User: How can a small protein satisfy both the backbone hydrogen-bonding groups of an exposed strand edge and the greasy helix faces beside it? That is the problem at this site on a bacterial replication initiation protein.

Target: MRVEFNPNKLTHEEMLWLKQNVIDYMEDDGFTRLDLAFDFEDDLSNYYAMTDKSVKKTIFYGRNGKPETKYFGVRDSDRFIRIYNKKQERRDNADIEVVSEHLWRVEIELKRGMVDYWNDCFDDLHILQPDWKTIERTSDRAMVFMLLNDEEEWGKLERRTKNKYKQLIKEISLVDLTELMKLTLKANEKQLQKQIDFWQREFRFWK

Starting 75-residue minibinder: EKPISKEKEEFEFEFDGNPTTVTVILSQVSENKYKVKLRIETEFDSPNGLILTLTQEFILTITDDGEFEIEPDFN

Structure prediction before any mutation:
Amino acid sequence: MRVEFNPNKLTHEEMLWLKQNVIDYMEDDGFTRLDLAFDFEDDLSNYYAMTDKSVKKTIFYGRNGKPETKYFGVRDSDRFIRIYNKKQERRDNADIEVVSEHLWRVEIELKRGMVDYWNDCFDDLHILQPDWKTIERTSDRAMVFMLLNDEEEWGKLERRTKNKYKQLIKEISLVDLTELMKLTLKANEKQLQKQIDFWQREFRFWK
Amino acid sequence: EKPISKEKEEFEFEFDGNPTTVTVILSQVSENKYKVKLRIETEFDSPNGLILTLTQEFILTITDDGEFEIEPDFN
């Protein structure tokens, strides 16, 4: 199928200028950023998100005190993950009311060398609903309750203890939304690679 | 030559069955230099609304004789 340009927002002359002066000059490994985004019609403020590796986690709260945005990493990191209330974002920034009751986005932003690993870039991410009340040993149940409600307490634990409780939290969760994300990614893997290869190859120009 | 403020242009098409949006943003950084941000968004048919976004940033220079020079923006 041939690529067709829709010039509704650009004149024919502007589209030709864009192709000749911008698109044709793109390098095949010159993308500065690759993002994968997944949308959920569930309220992800009800989930506990964590990574296997210790990375900076930042939580931004909305006007009602509920989490609206969670970051893993920092903006300039090779991998930066955002989980945010997209319905609220559309209302605040575009004055658009989304039809669904909930709309949340999980977005993985990859830079530099991480761009090449887009197909397994979030294997260590988990978005869980831990049922901490099912933990039989009272000391473990108390610890997990504290960790789920106070992120700063993770920093007070030794590495071995962190790993124990991260594993326990995964074991007591029947749902991990990242498994659905991995299935969706795998199901589209060939088409994703085809799109990435096309834009790297077909719009490249050596200057 | 008159300075150009920030411009944003957007166009939509279909590539190999996937809806695709290309966004071009020009921001003047000096009299004859512009920062260009090219963003390509592709939607995939999935229950979770999978979207691939590819971004390229570079510096465009317009020379005195009207030619265009391109250099990468490594920020």

Advisor: The binder pairs its fourth strand with the target's edge, while its L50, L52 and L54 cover neighbouring hydrophobic side chains. All structures and outcomes here are computed predictions, not experimental measurements.

User: What does F11Y/E12M do to the binder?

Advisor: F11 rests against target F5, L10 and L18, while E12 has no lasting contact. The pair is predicted to be neutral, so the start remains the working design. Neither new residue holds onto the target, and the contacts don't explain why that loss is tolerated.

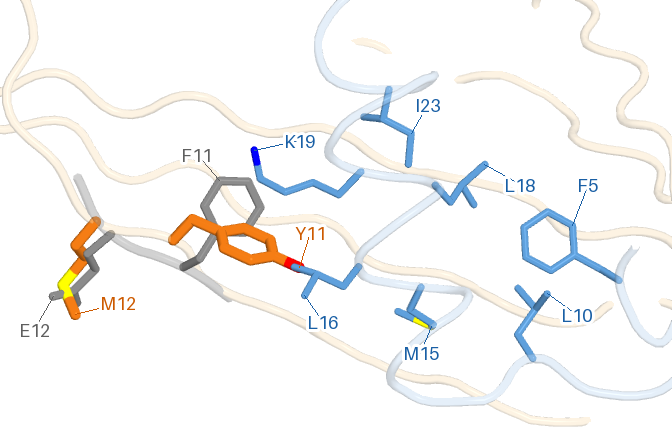
F11Y/E12M near target F5, L10 and L18, with old side chains gray, new ones orange and target residues blue. Dashes in these pictures mark polar contacts in a single prediction; the discussion ignores those that don't recur across predictions.

User: And E14L/Q56K?

Advisor: E14 has no steady partner. Q56 touches target M26 and hydrogen-bonds to the G30 backbone. The variant is predicted to bind more tightly and becomes the working design. K56 keeps those interactions, reaches target F203 and forms a salt bridge with D28. Charge pairing may help, though L14, still without a partner, could also contribute.

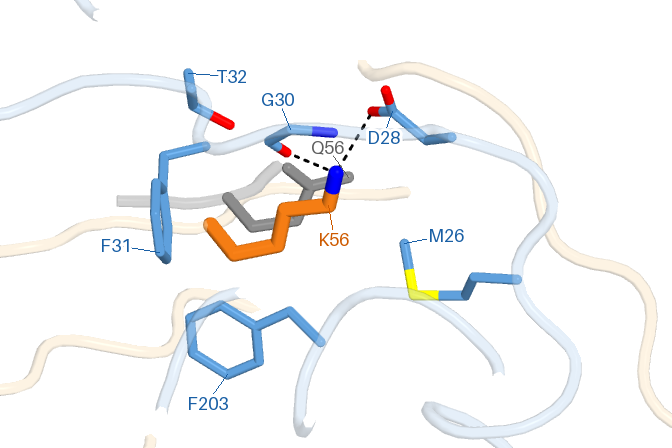
Q56K beside target M26, D28, G30 and F203.

User: What about N18Y/F58M?

Advisor: N18 grazes target Q191, and F58 lies against V22 and M26. The modelled interaction is essentially unchanged, and neither mutation is kept. Y18 leans on Q191 while M58 retains only M26, so a gain may offset a loss.

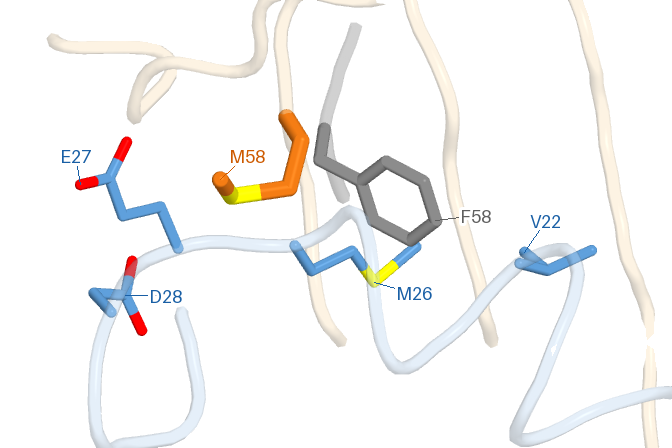
F58M near target V22 and M26.

User: How does L38F/I70L fare?

Advisor: L38 contacts target I23 and F203, and I70 contacts V22 and M26. This round is predicted to be neutral, so the working design stands. F38 meets target L18, V22 and F203, and L70 meets Y25 and M26, apparently trading one hydrophobic fit for another.

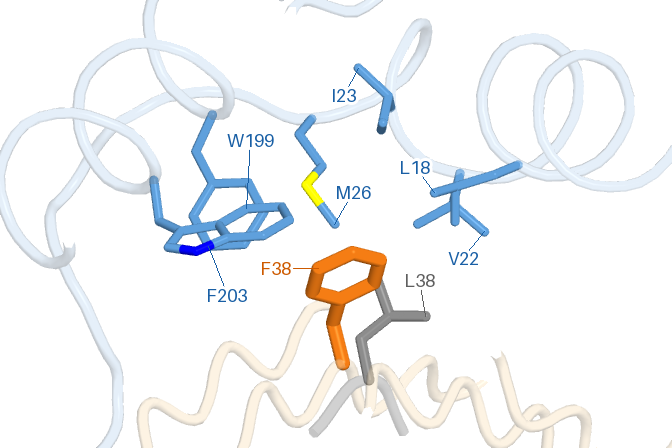
L38F among target L18, V22, I23 and F203.

User: What happens with E9R/I40Y?

Advisor: E9 makes no steady contact, while I40 sits against target W199 and F203. Predicted binding stays about level, and the pair is dropped. R9 finds no partner, and Y40 keeps both aromatic neighbours, suggesting room for a ring. Binder K56 also gains a salt bridge to target D29.

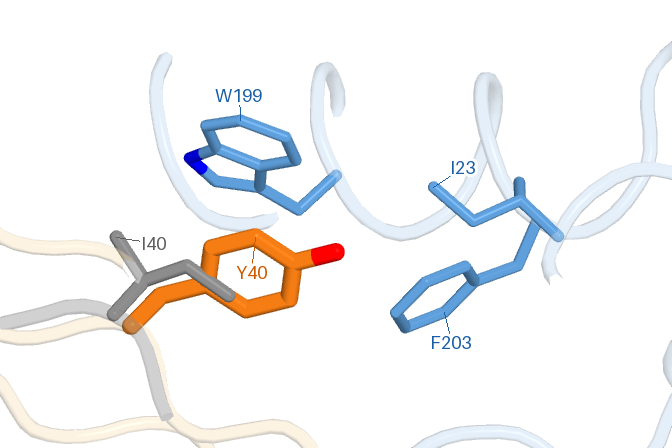
I40Y beside target W199 and F203.

User: And E9D/L54F?

Advisor: E9 is unengaged, but L54 nestles among target F31, L34, I196 and W199. The pair is predicted to destabilize the complex greatly and is discarded. D9 stays unengaged and F54 keeps the same neighbours, but binder V22 loses target W199 and binder T53 stops packing against target D35. The ring may crowd the pocket, though its effect isn't isolated.

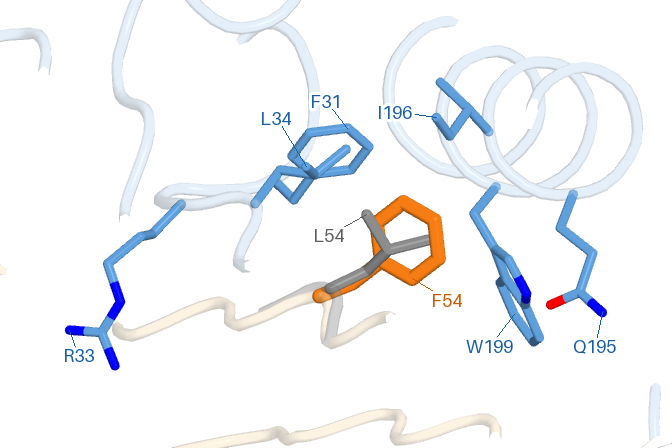
L54F among target F31, L34, I196 and W199.

User: What does N18G/L50M give?

Advisor: N18 only brushes target Q191, while L50 tucks against F38, T184, N188 and L192. The modelled interaction gets much weaker, so neither is kept. G18 loses contact, and M50 swaps target T184 for L185. The binder shifts, losing its D16 salt bridge to target K194 and its N48 backbone bond to target D39. Glycine may loosen the strand, or methionine may displace the loop.

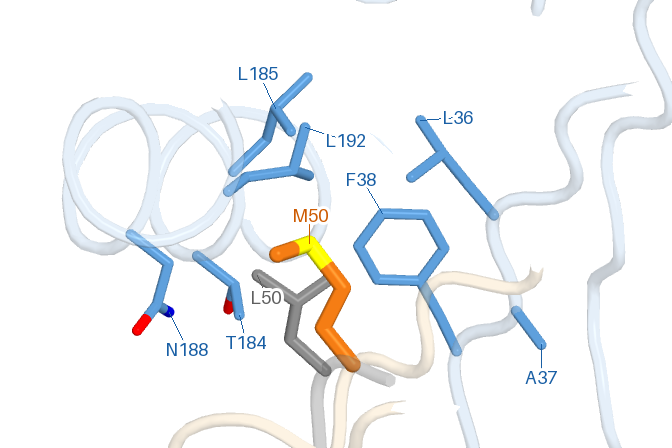
L50M near target F38, T184, L185 and L192.

User: How about F13W/T20L?

Advisor: F13 rests on target W199, and T20 just reaches Q195. This variant is predicted to bind far more weakly and is set aside. The binder moves, with L20 now against W199 and W13 lacking a steady partner. The two larger side chains may compete for space.

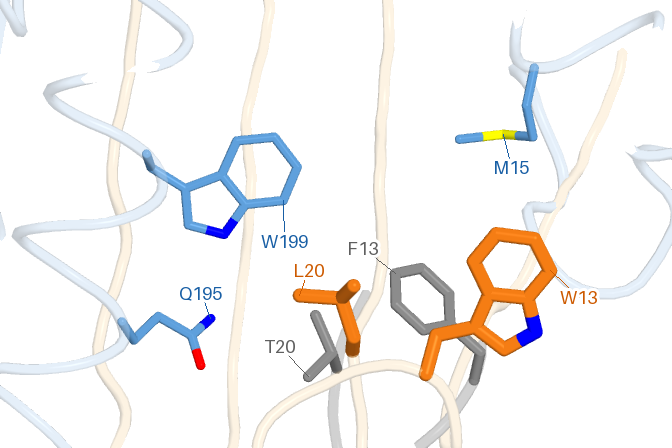
F13W/T20L near target Q195 and W199, with the old binder overlaid on the new pose.

User: And I51Q/F68Y?

Advisor: I51 pairs with the backbone of target A37, and F68 touches W17. The predicted effect is neutral, leaving the working design as it is. Both interactions survive, although binder F58 loses target V22. Position 51 probably tolerates glutamine because its bond uses the main chain.

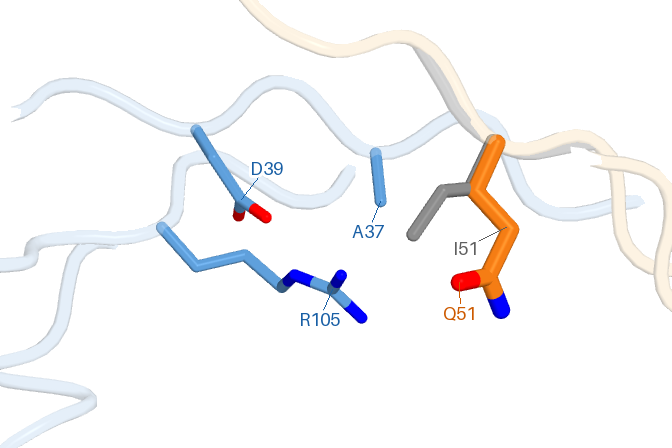
I51Q near target A37, D39 and R105.

User: What follows from F15D/L52R?

Advisor: F15 lies on target Q195 and F198, and L52 sits among L34, L192 and I196. The pair is predicted to be severely deleterious and is rejected. No reliable bound arrangement emerges, so new contacts can't be assigned. Burying either charge on this largely nonpolar surface would probably be costly.

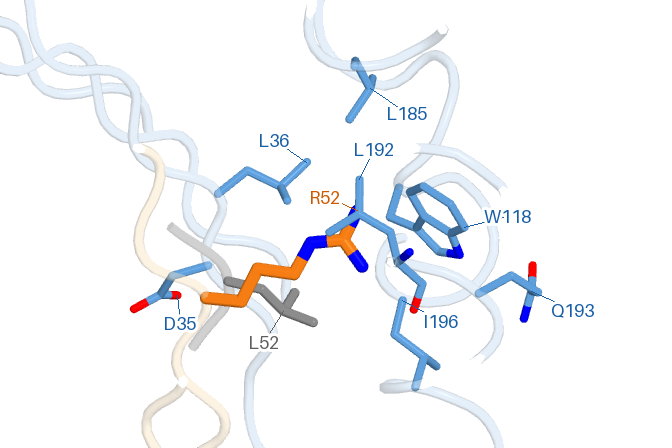
L52R near target L36, L192 and I196, with the variant overlaid on the earlier pose.

User: What about F15M/T53V?

Advisor: F15 covers target Q195 and F198, while T53 touches D35 and pairs with its backbone. Predicted binding hardly changes, and neither mutation is adopted. V53 preserves the pairing. M15 keeps both neighbours, adding target W199 and a backbone hydrogen bond to Q195, while binder T42 loses Q195. These changes may cancel.

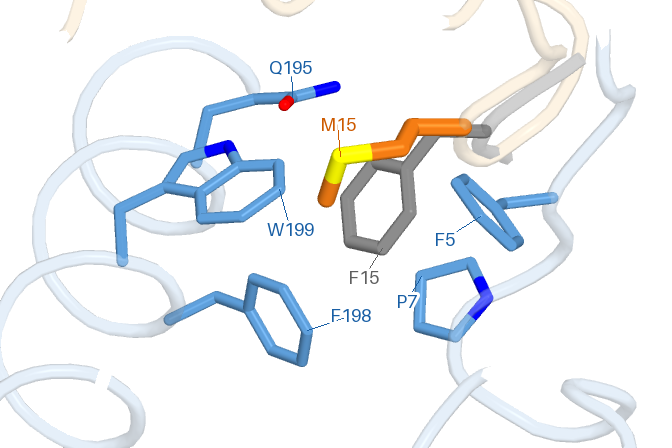
F15M beside target Q195, F198 and W199.

User: And L26K/E57K?

Advisor: L26 has no regular contact. E57 touches target T32 and hydrogen-bonds to it through the backbone. The pair is predicted to stabilize the complex and is carried forward. K26 stays free and K57 keeps T32, while the binder shifts and its K56 loses target D28 and F203. The contacts don't explain the gain.

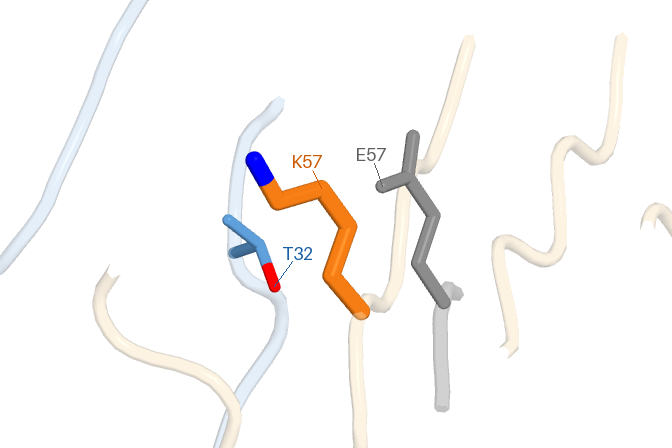
E57K beside target T32.

User: How does V29L/F68I do?

Advisor: V29 has no target partner, and F68 now skims target Y25. The modelled interaction gets stronger, so both join the working design. L29 remains free, while I68 settles against Y25. Binder E9 gains target W17, and binder F11 gains target L10 and E14. Better seating along the helix is plausible, but neither mutation can take sole credit.

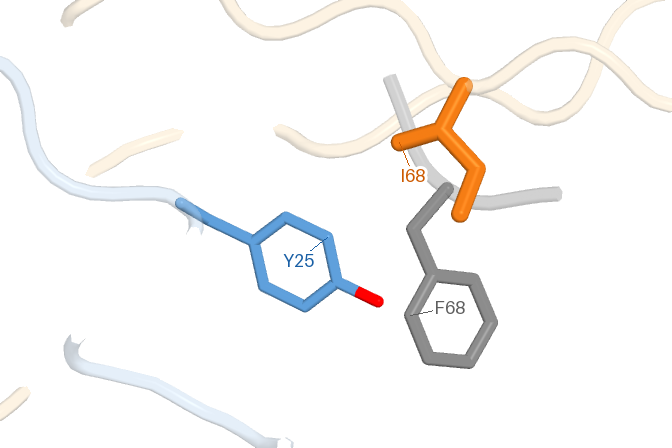
F68I beside target Y25.

User: What does N48E/L54R do?

Advisor: N48 hydrogen-bonds to target T184 and the D39 backbone, while L54 contacts F31, L34 and I196. The variant is predicted to bind much more weakly and is dropped. E48 keeps both bonds and adds target F40. R54 loses I196 and bonds to the target Q195 backbone, probably poor compensation for burying a charge, though E48 may share the blame.

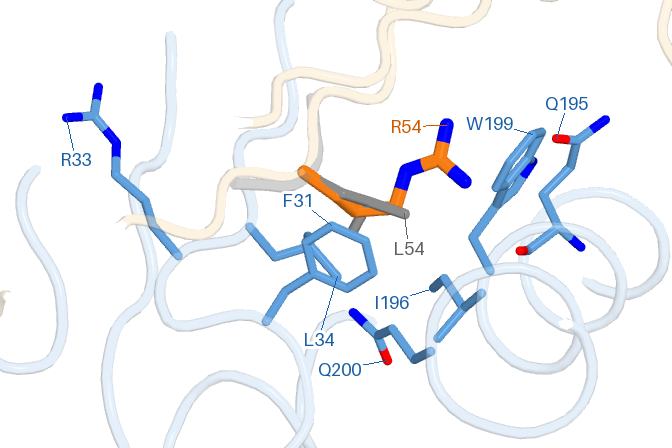
L54R among target F31, L34, Q195 and I196.

User: And K56H/L60F?

Advisor: K56 touches target M26 and F31, bonds to the G30 backbone and forms a salt bridge with D29. L60 rests on target Y25. The pair is predicted to destabilize the complex sharply and isn't kept. The binder shifts, putting H56 against target L34, I196 and W199, and F60 against M26. Losing lysine's polar anchors or adding a bulky ring could drive that move.

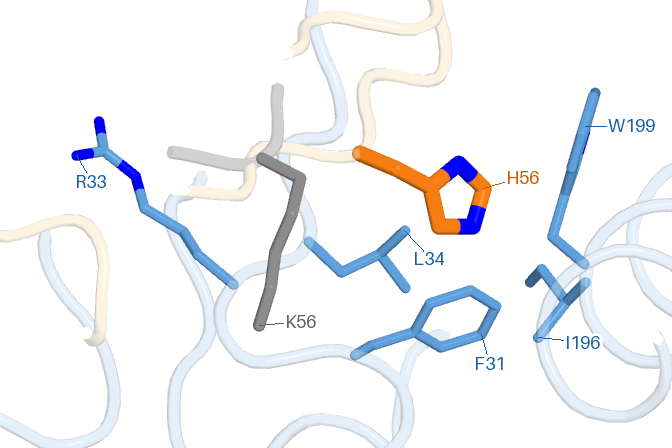
K56H near target L34, I196 and W199, with the old binder overlaid on the new pose.

User: What about V24L/K57F?

Advisor: V24 meets target W17 and V22, and K57 holds T32. The modelled interaction gets far weaker, so the working design stands. F57 retains T32, but L24 loses V22 and binder F11 loses target L18. Leucine may fit the helix poorly, or phenylalanine may be unsuited to position 57.

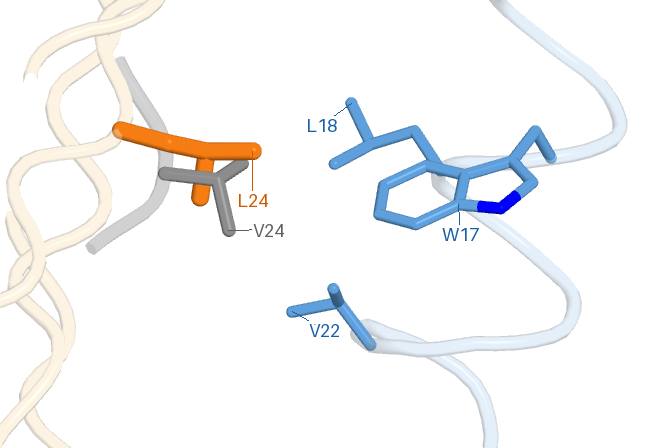
V24L near target W17, L18 and V22.

User: And L14E/K57L?

Advisor: In the working design, L14 now touches target N8 and pairs with its backbone, while K57 contacts T32. This round is predicted to be strongly deleterious and is discarded. L57 keeps T32, but binder E14 loses N8. That lost pairing may matter, although both rounds that make position 57 hydrophobic fare badly.

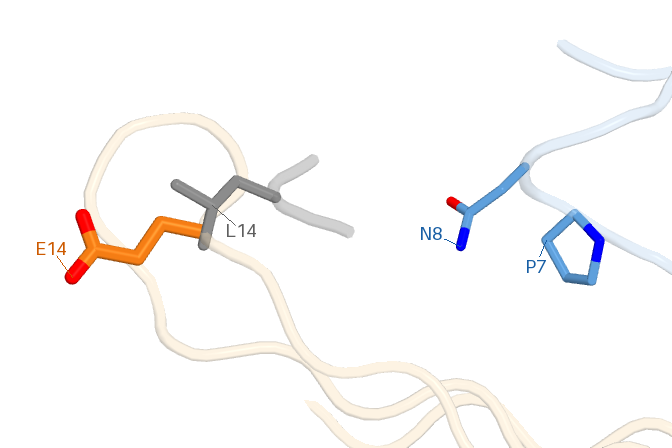
L14E near target P7 and N8.

User: Which design comes out best, and what does this target want?

Advisor: The best carries E14L/L26K/V29L/Q56K/E57K/F68I. It is predicted to bind far more tightly than the start, with a confidently modelled interface.

Its sequence: EKPISKEKEEFEFLFDGNPTTVTVIKSQLSENKYKVKLRIETEFDSPNGLILTLTKKFILTITDDGEIEIEPDFN

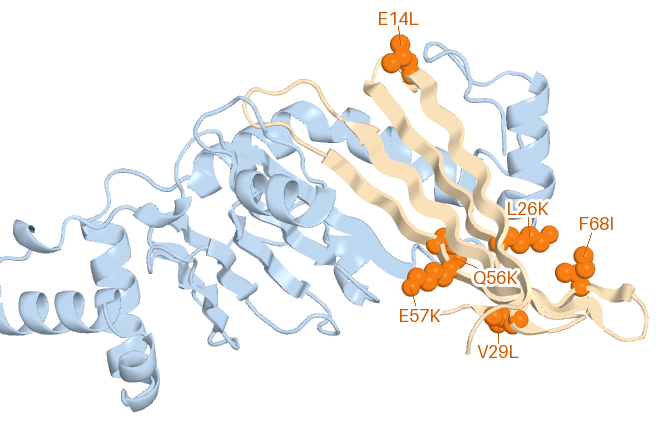
The final complex, with the target pale blue, the binder pale orange and side chains that differ from the start as orange spheres.

The predictions favor a strand whose backbone at binder positions 51, 53 and 55 pairs with target A37, D35, R33 and T32, extended by binder N48 bonding to target D39. Alongside it, leucines at binder positions 50, 52 and 54 fill the hydrophobic space between the target's strand and helix.

Around that core, they favor binder F13 and I40 against target W199, phenylalanine or methionine at binder position 15 against target F198, and compact hydrophobic residues at binder positions 24 and 68 against target W17 and Y25, respectively. At the rim, binder K56 and D16 complement target D29 and K194, binder L14 pairs with target N8, and binder position 57 stays polar.

They argue against charges at binder positions 15, 52 and 54, extra bulk at 13, 24 and 54, and replacing L50, K56 or K57 as tried here. Because the mutations come in pairs, each single-position preference remains an inference.